The target is a DUF6883 domain-containing protein from Cyanobacteriota, and the binder is a nanobody. Residues are numbered sequentially along each chain shown.

Target sequence: MKIPEDAIIPDPKLTQYLLILKQRNDKSKYLAQGGFYLENWQDLKTAIQNFIKENEAKEDITDEYGTYYKVIGELEGVNYCKLLVVTIWLKRAIDSQFYFVTLKPYRE

Starting nanobody: QVQLVESGGGLVQVGGSLRLSCVVSGSGVDIDFIGWYRQAPGKRREMVADIIDEGEIRYAGSVKGRFTISRDNAKKTSYLQMNNVKPEDTGVYYCRLMDVDTYWGQGTQVTVSS

Backbone model:
Amino acid sequence: MKIPEDAIIPDPKLTQYLLILKQRNDKSKYLAQGGFYLENWQDLKTAIQNFIKENEAKEDITDEYGTYYKVIGELEGVNYCKLLVVTIWLKRAIDSQFYFVTLKPYRE
Amino acid sequence: QVQLVESGGGLVQVGGSLRLSCVVSGSGVDIDFIGWYRQAPGKRREMVADIIDEGEIRYAGSVKGRFTISRDNAKKTSYLQMNNVKPEDTGVYYCRLMDVDTYWGQGTQVTVSS
């Protein structure tokens, strides 16, 4: 199955977390390899939306908040570089709406 | 490669406190999405608390206000502070890390006695 196209990616996940430089567990330097920065955060949102259209979702665990899904694949950068990532999504128990939870670099 | 080791379980009196630790080892993982689950005898494993990213914290309704989850990113360790424990808190407590794969520890027993 795939994450629905109407899935919600909250803007603060991009503007206040993923693209913000951190001392530890930083994701911004990895995303920068694909040309994603705070100033073009909307391009990252679009790239994630395209990523879930192109890749299958795998059901993970269920808890009282809902069911988690993982999407593993290549995120296409604005510079056409491919970034291997996992994105994690929650199908909420309360309304069955899909929400973006986080993105992690895929590490081998 | 990736290992999660819980510690700190044991016997605790009703109303008492206990602190659990989960040390994550292995290269290539972060603890941005780490949490605690528990399983009582004859029941399914249930979520207790987790931390997502920079500090989105969620608690099961049954433990809210009594338990506190935290983490130390430098030590790759999560803590579960259990206060005002009840008999219903008895069970095996598991650390869970949600990364590319989902990892579980082997668990630590908590037994609440009167």

Structures and outcomes alike were computed, and none of these effects has been confirmed at the bench.

Trial 1 made two changes to the starting design, G28I/R58K. G28, in CDR1, barely reached the target's R107. R58, in CDR2, formed a salt bridge with the target's D63, packed against Y65 and hydrogen bonded to Y68. The pair was predicted to bind more tightly, and it became the parent, the design on which the next trial was built. In the model, I28 packed against R107 and K58 kept its packing on Y65, while R96 and M98 of the binder both lost contact with I61. The larger side chain at 28 may have helped by covering more of the target, but the two changes were not separated.

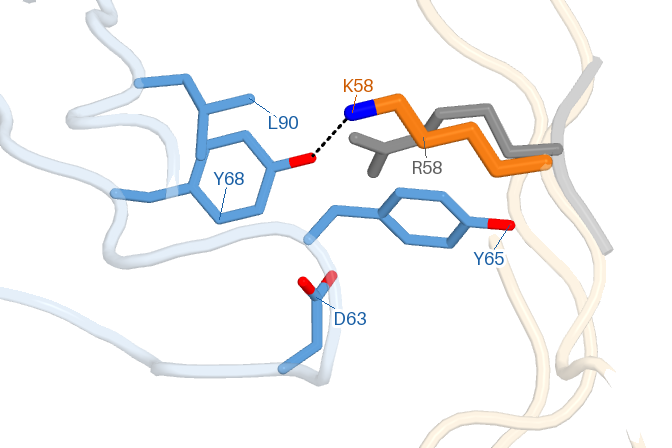
Close-up of R58K, with the old side chain in gray, the new one in orange and the target's D63, Y65, Y68 and L90 in blue. Only one of the repeated predictions is pictured each time, with dashes for its possible hydrogen bonds; the discussion ignores those that don't recur across predictions.

Trial 2 changed one CDR3 residue, Y103E. In the parent, Y103 had no steady contact with the target. The variant was nonetheless predicted to bind much more weakly, and the parent was kept. The model did not settle on a reliable placement for E103, so its contacts cannot be read. Nothing at the interface explains the size of the loss; swapping an aromatic ring for a charge may have disturbed the loop itself.

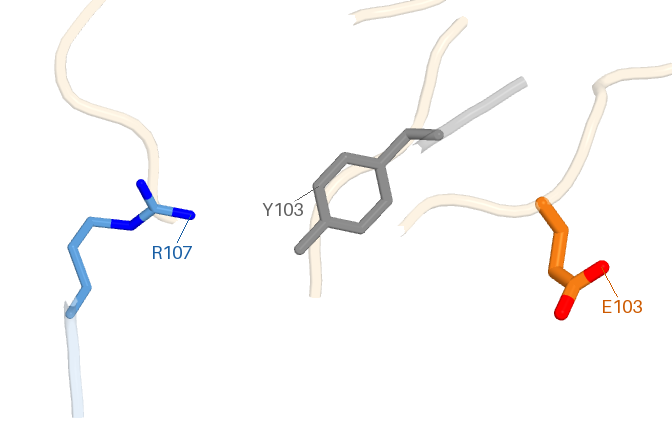
Close-up of Y103E, with the variant laid onto the earlier design's pose and the target's R107 shown.

Trial 3 paired two CDR2 changes, D53L/Y59L. D53 packed against the target's Y17, and the backbone of Y59 hydrogen bonded to Y65. Much weaker binding was predicted, so the parent stood. No trustworthy pose emerged for either leucine. Both changes put a greasy side chain where a polar one had been, which may have suited this part of the target poorly, though the trial cannot say which mattered more.

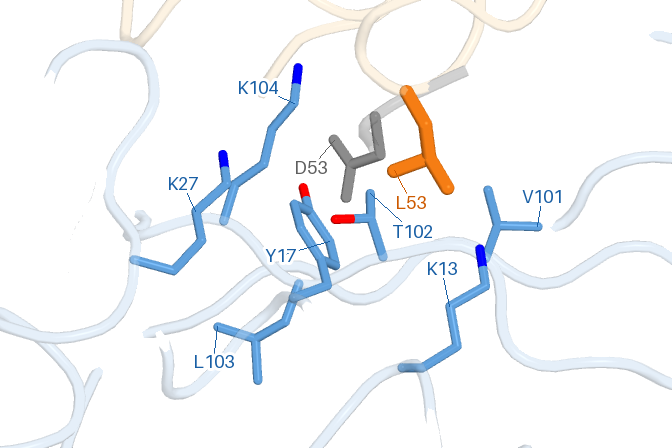
Close-up of D53L, with the target's K13, Y17, K27, V101, T102, L103 and K104.

Trial 4 joined a CDR1 change to a CDR3 change, D30Y/V100L. D30 packed against the target's N25 and formed salt bridges with K27 and K104. V100 packed on V86 and Y106, and its backbone hydrogen bonded to K70. The prediction was far weaker binding, and the parent remained in place. Y30 did find new contacts, packing on N25, D26, K27 and P105, while L100 moved to I72 and Y106 and lost the backbone bond to K70. A likely reason is that the added packing did not repay the lost negative charge between two lysines, with V100L possibly adding to the cost.

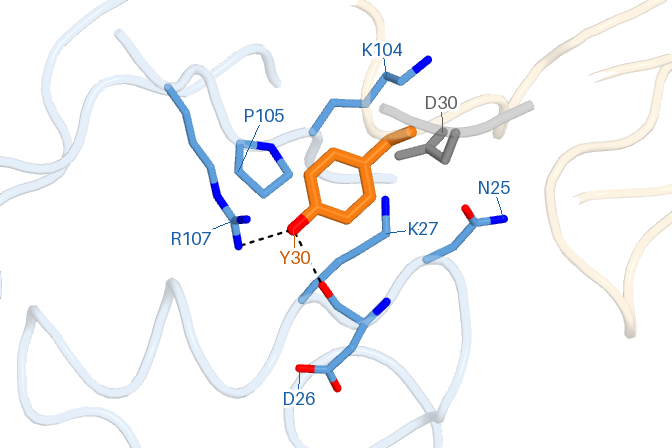
Close-up of D30Y, with the target's N25, D26, K27, K104, P105 and R107.

Trial 5 tested D32S/D53Y. D32, in CDR1, hydrogen bonded to the target's Y17 and N25, packed on N25 and formed a salt bridge with K27; D53 packed on Y17. The double variant was predicted to bind much more weakly and was not carried forward. Neither new residue could be placed with confidence. Serine carries no charge to pair with K27, which may account for part of the loss, but the tyrosine at 53 could also have contributed.

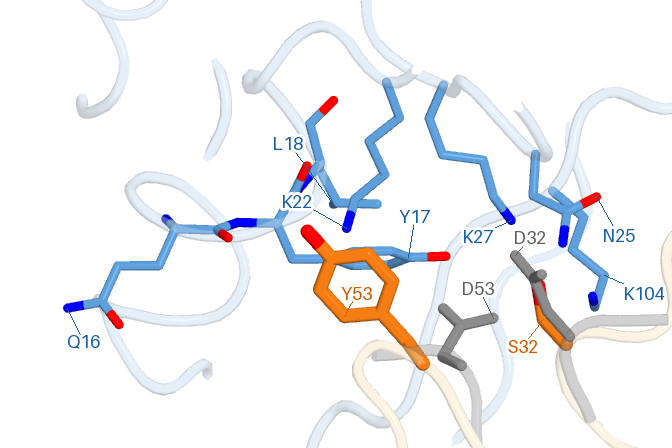
Close-up of D53Y and D32S, with the variant laid onto the earlier design's pose and the target's Q16, Y17, L18, K22, N25, K27 and K104 shown.

Trial 6 made a single CDR1 change, I31F. I31 had only grazed the target's N25. This variant was predicted to bind more tightly and became the new parent. The backbone of F31 now hydrogen bonded to N25. Next to it, D30 packed on K104, while D32 gained a salt bridge with K22 and a backbone hydrogen bond to K104, giving up its hydrogen bond to N25. The ring itself had no listed contact, so the benefit may have come through a better-settled loop.

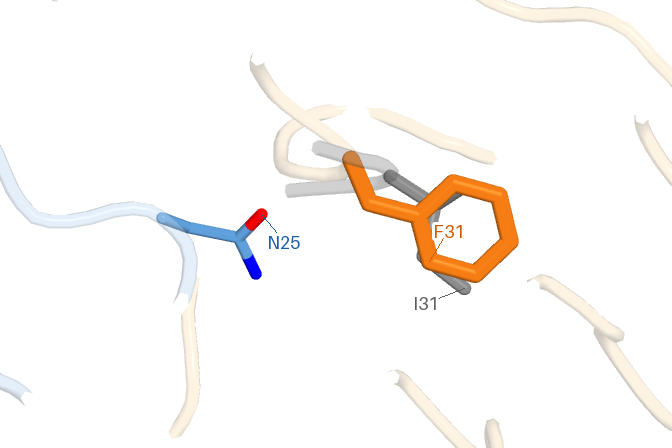
Close-up of I31F, with the target's N25.

Trial 7 changed D53N in CDR2. D53 packed against the target's Y17, as before. Tighter binding was predicted, and this design replaced the parent. N53 kept the same packing on Y17; elsewhere, M98 lost its contact with Y68. Asparagine is close to aspartate in size and remains polar, but it carries no charge, so the change may have eased repulsion from acidic neighbors such as the binder's own E54.

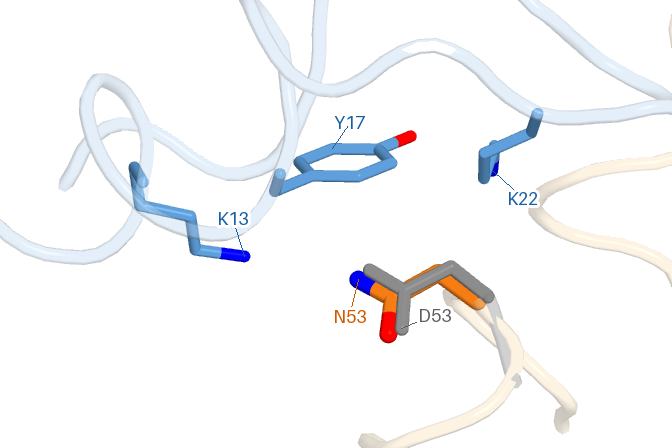
Close-up of D53N, with the target's K13, Y17 and K22.

Trial 8 combined F33M in CDR1 with E56Q in CDR2. F33 packed into a largely hydrophobic patch of the target formed by Y68, I88 and V101, and E56 held a salt bridge with K13. The pair was predicted to bind much more weakly, leaving the parent unchanged. M33 touched the same three residues, whereas Q56 hardly met K13. K58 also lost its hydrogen bond to Y68, and the backbone of G61 lost one to E64, despite new packing by V29 on P105 and M98 on Y68. Losing the charge opposite K13 is a plausible cause, though losing the ring at 33 may have hurt as well.

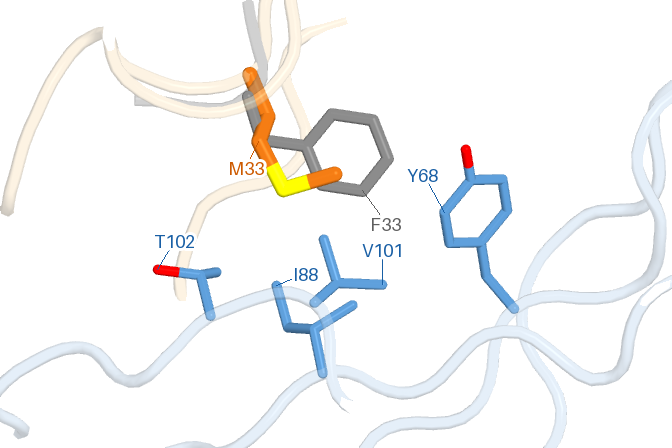
Close-up of F33M, with the target's Y68, I88, V101 and T102.

Trial 9 changed two acidic residues, D32Q/E56R. D32 formed salt bridges with the target's K22 and K27, hydrogen bonded to Y17, packed on N25 and made a backbone hydrogen bond to K104. E56 paired with K13. Predicted binding fell sharply, and the parent was retained. The model gave no dependable position for Q32 or R56. The likely problem is charge: glutamine cannot pair with the lysines, and arginine would set one positive charge against another at K13.

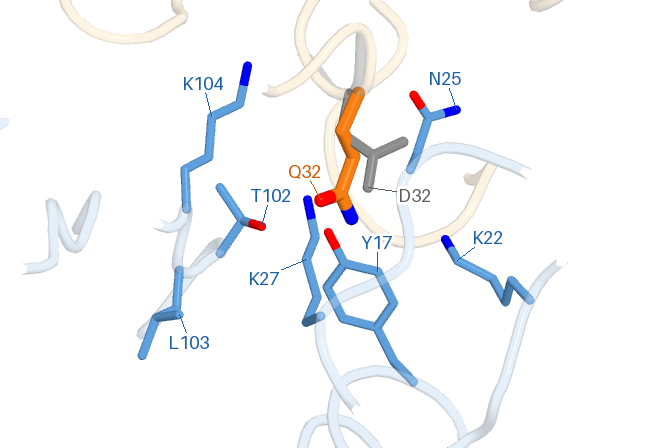
Close-up of D32Q, with the variant laid onto the earlier design's pose and the target's Y17, K22, N25, K27, T102, L103 and K104 shown.

Trial 10 returned position 31 to isoleucine and lengthened an acid in CDR3, F31I/D101E. The backbone of F31 hydrogen bonded to the target's N25, and D101 lay near K70 with little contact. The variant was predicted to bind more weakly, so F31 and D101 stayed. I31 only brushed N25, and E101 did no more than D101 had. N53 gained hydrogen bonds to Y17, T102 and the backbone of V101, but D30 lost its backbone bond to K104 and its packing there, and D32 lost its salt bridge with K22. This agrees with a preference for phenylalanine at 31, although D101E clouds the comparison.

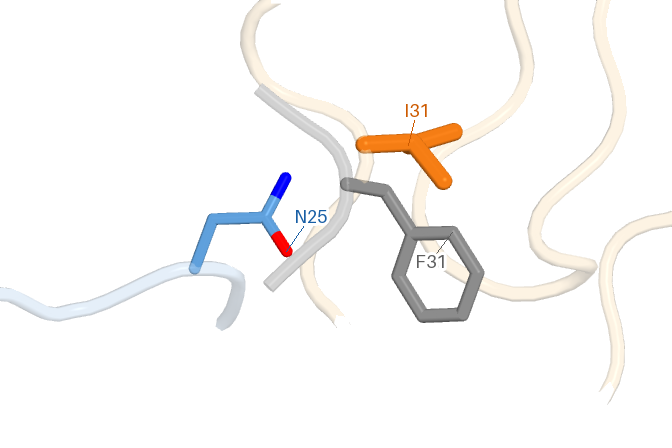
Close-up of F31I, with the target's N25.

Trial 11 made one CDR3 change, T102E. T102 hydrogen bonded to the target's D60 and K70. Much weaker binding was predicted, and the parent was kept. E102 had no reliable placement. A negative side chain here would probably be repelled by D60, and the nearby K70 evidently did not make up for it in the prediction.

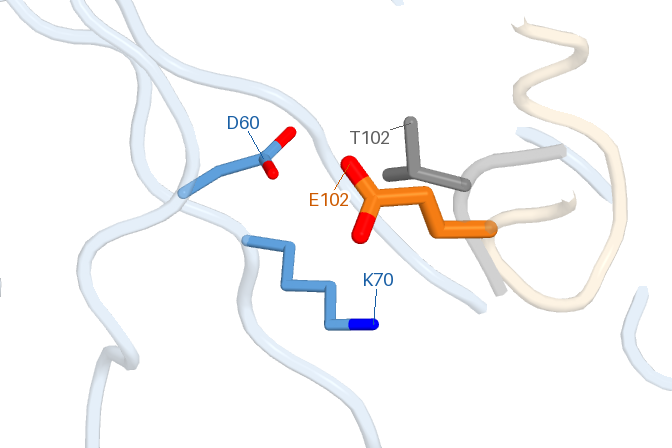
Close-up of T102E, with the target's D60 and K70.

Trial 12 tested K58W/M98D. K58 formed a salt bridge with the target's D63, packed on Y65 and hydrogen bonded to Y68. M98, in CDR3, packed on I61, K70 and I88, and its backbone hydrogen bonded to K104. The double change was predicted to bind far more weakly and was dropped. Neither replacement could be positioned with confidence. Tryptophan has no positive charge to offer D63, and aspartate is poorly suited to the hydrophobic surface of I61 and I88; either or both could explain the loss.

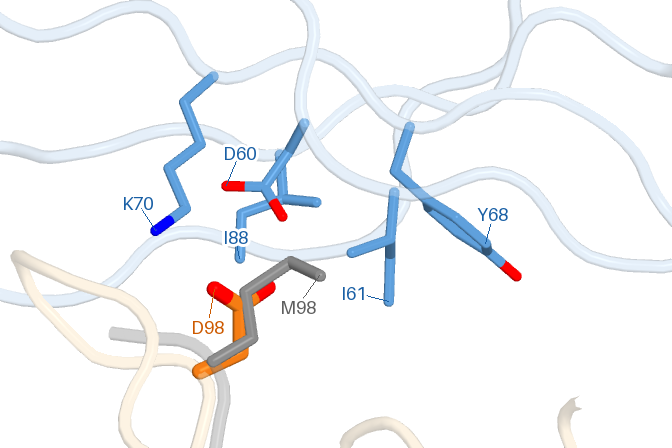
Close-up of M98D, with the variant laid onto the earlier design's pose and the target's D60, I61, Y68, K70 and I88 shown.

Trial 13 paired E54M with Y59L, both in CDR2. E54 formed a salt bridge with the target's K22, and the backbone of Y59 hydrogen bonded to Y65. Once again the prediction was much weaker binding, and the parent held. M54 packed on Y17 instead, and L59 preserved the backbone bond. D32 lost its salt bridge with K22 and its backbone bond to K104, and D30 lost its own backbone bond to K104. D32 regained a hydrogen bond to N25, V29 packed on P105 and M98 on Y68. K22 was thus left without either acidic partner, a possible reason for the drop, though Y59L may share the blame.

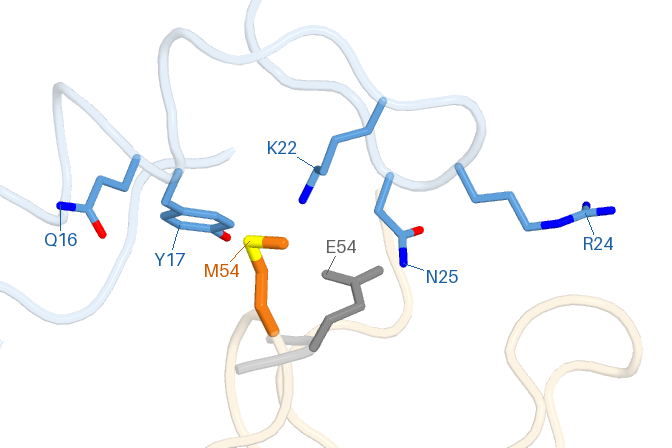
Close-up of E54M, with the target's Q16, Y17, K22, R24 and N25.

Trial 14 changed neighboring CDR1 residues, V29D/D30P. V29 barely met the target's N25. D30 packed on N25 and K104, formed salt bridges with K27 and K104, and made a backbone hydrogen bond to K104. The variant was predicted to bind much more weakly, and the parent carried on. P30 had no steady contact, and D29 still only skirted N25. F31 lost its backbone bond to N25, and D32 lost its packing on N25 and its salt bridge with K22. New packing by F33 on T102, E54 on Y17 and M98 on D60 did not offset this. The missing charge at 30 is the likeliest cause, since D29 made no salt bridge in its place.

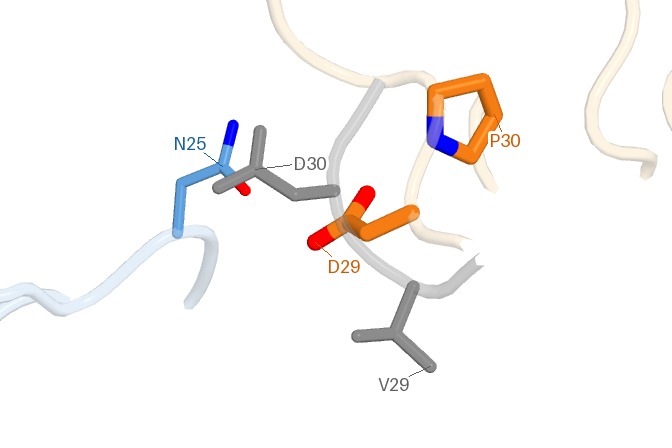
Close-up of D30P and V29D, with the old binder laid onto the new pose and the target's N25 shown.

Trial 15 changed the same CDR1 valine alone, V29Y. V29 was close to the target's N25 without a firm contact. Predicted binding was about the same, so the parent was not replaced. Y29 stayed just as loosely placed near N25. M98 gained packing on Y68 while E54 lost its salt bridge with K22. The position is probably too peripheral for a large aromatic side chain to help or harm.

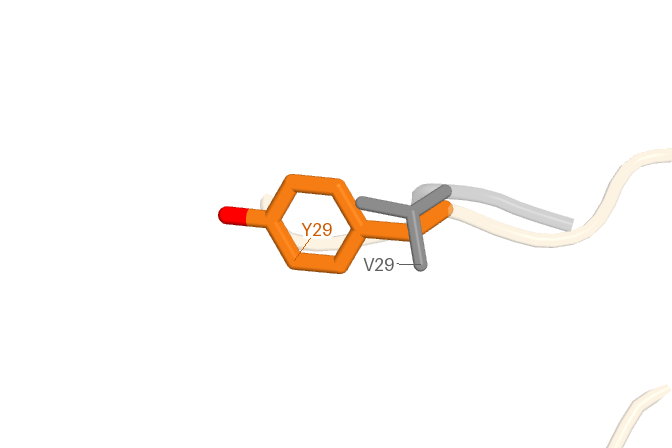
Close-up of V29Y, where no target residue is close enough to be drawn.

Trial 16 joined F31N in CDR1 to D99E in CDR3. The backbone of F31 hydrogen bonded to the target's N25. D99 formed a salt bridge with K104, and its backbone hydrogen bonded to K70. The result was predicted to bind more weakly, and the parent stayed. N31 kept the backbone bond and added another hydrogen bond to N25. E99 kept its backbone bond to K70 but only packed on K104. V29 gained packing on P105 and D32 a hydrogen bond to N25, while N73 lost one to N25. The longer acid's lost salt bridge, the missing ring at 31, or both may be responsible.

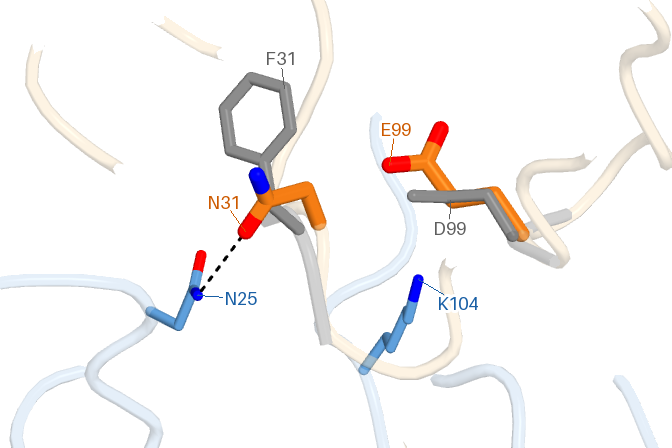
Close-up of D99E and F31N, with the target's N25 and K104.

Trial 17 tested V29S/F31Y in CDR1. V29 lay loosely beside the target's N25, to which the backbone of F31 hydrogen bonded. The pair was predicted to bind about as tightly as the parent, which was retained. Y31 kept the backbone bond, and S29 lightly approached N25 and R107. M98 gained packing on D60, and R96 lost its packing on I61. Tyrosine preserves the aromatic ring, which may be why little changed.

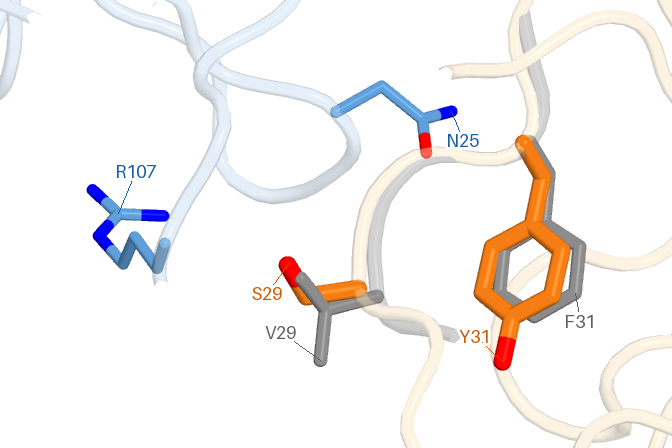
Close-up of F31Y and V29S, with the target's N25 and R107.

Trial 18 made two conservative CDR1 changes, D32E/F33Y. D32 bridged the target's K22 and K27, hydrogen bonded to Y17, packed on N25 and made a backbone bond to K104; F33 packed on Y68, I88 and V101. Even so, the prediction was much weaker binding, and the parent was kept. E32 retained every contact except the backbone bond to K104, while Y33 lost Y68. D30 also lost its backbone bond to K104, I52 its packing on V101 and N73 its hydrogen bond to N25. Extra length at 32 and a polar hydroxyl at 33 may both fit this tight, partly hydrophobic region badly.

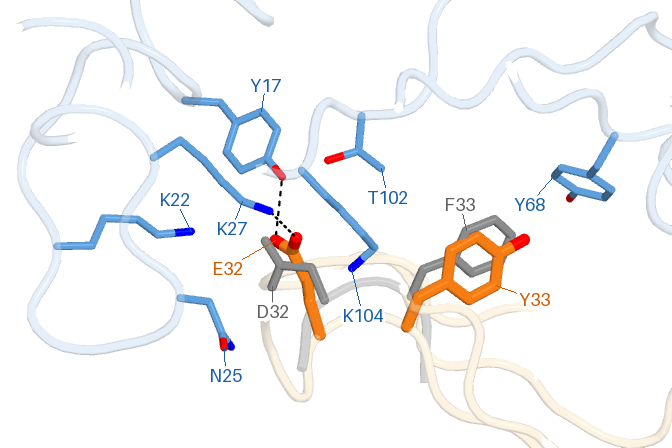
Close-up of D32E and F33Y, with the target's Y17, K22, N25, K27, Y68, T102 and K104.

The best design overall was the one from trial 7, which carries G28I, R58K, I31F and D53N and was predicted to bind much more tightly than the starting nanobody.

Final nanobody: QVQLVESGGGLVQVGGSLRLSCVVSGSIVDFDFIGWYRQAPGKRREMVADIINEGEIKYAGSVKGRFTISRDNAKKTSYLQMNNVKPEDTGVYYCRLMDVDTYWGQGTQVTVSS

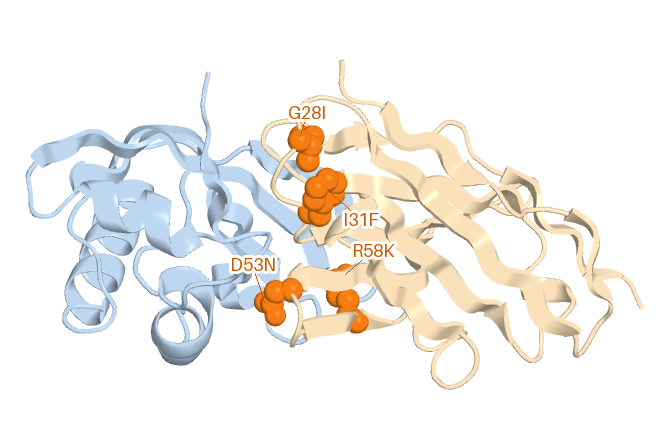
The whole final complex, with the target in pale blue, the binder in pale orange and the side chains that differ from the start as orange spheres.

For this target, the predictions favor a binder that meets a lysine-rich edge with acids and a hydrophobic patch with greasy side chains. In CDR1, positions 30 and 32 appear to need aspartate, facing K27 and K104 and facing K22 and K27 respectively; every replacement tried was predicted to be much worse, though always alongside another change. Position 31 favors an aromatic residue: phenylalanine helped on its own, and tyrosine roughly held level. Position 33 seems to want phenylalanine against Y68, I88 and V101. Position 29 tolerates variety.

In CDR2, asparagine at 53 was favored over aspartate, while leucine and tyrosine appeared only in failing pairs. Acids at 54 and 56 suit K22 and K13, a positive side chain at 58 suits D63, and Y59 is best left alone, though these lessons rest on paired changes. In CDR3, M98 and V100 supply hydrophobic contact, D99 pairs with K104, and T102 should stay small and uncharged beside D60. Y103 is also worth keeping, for reasons the contacts do not show. Above all, the predictions advise against removing acids that face lysines, placing a negative charge near D60 or the hydrophobic patch, and assuming that a similar side chain will do.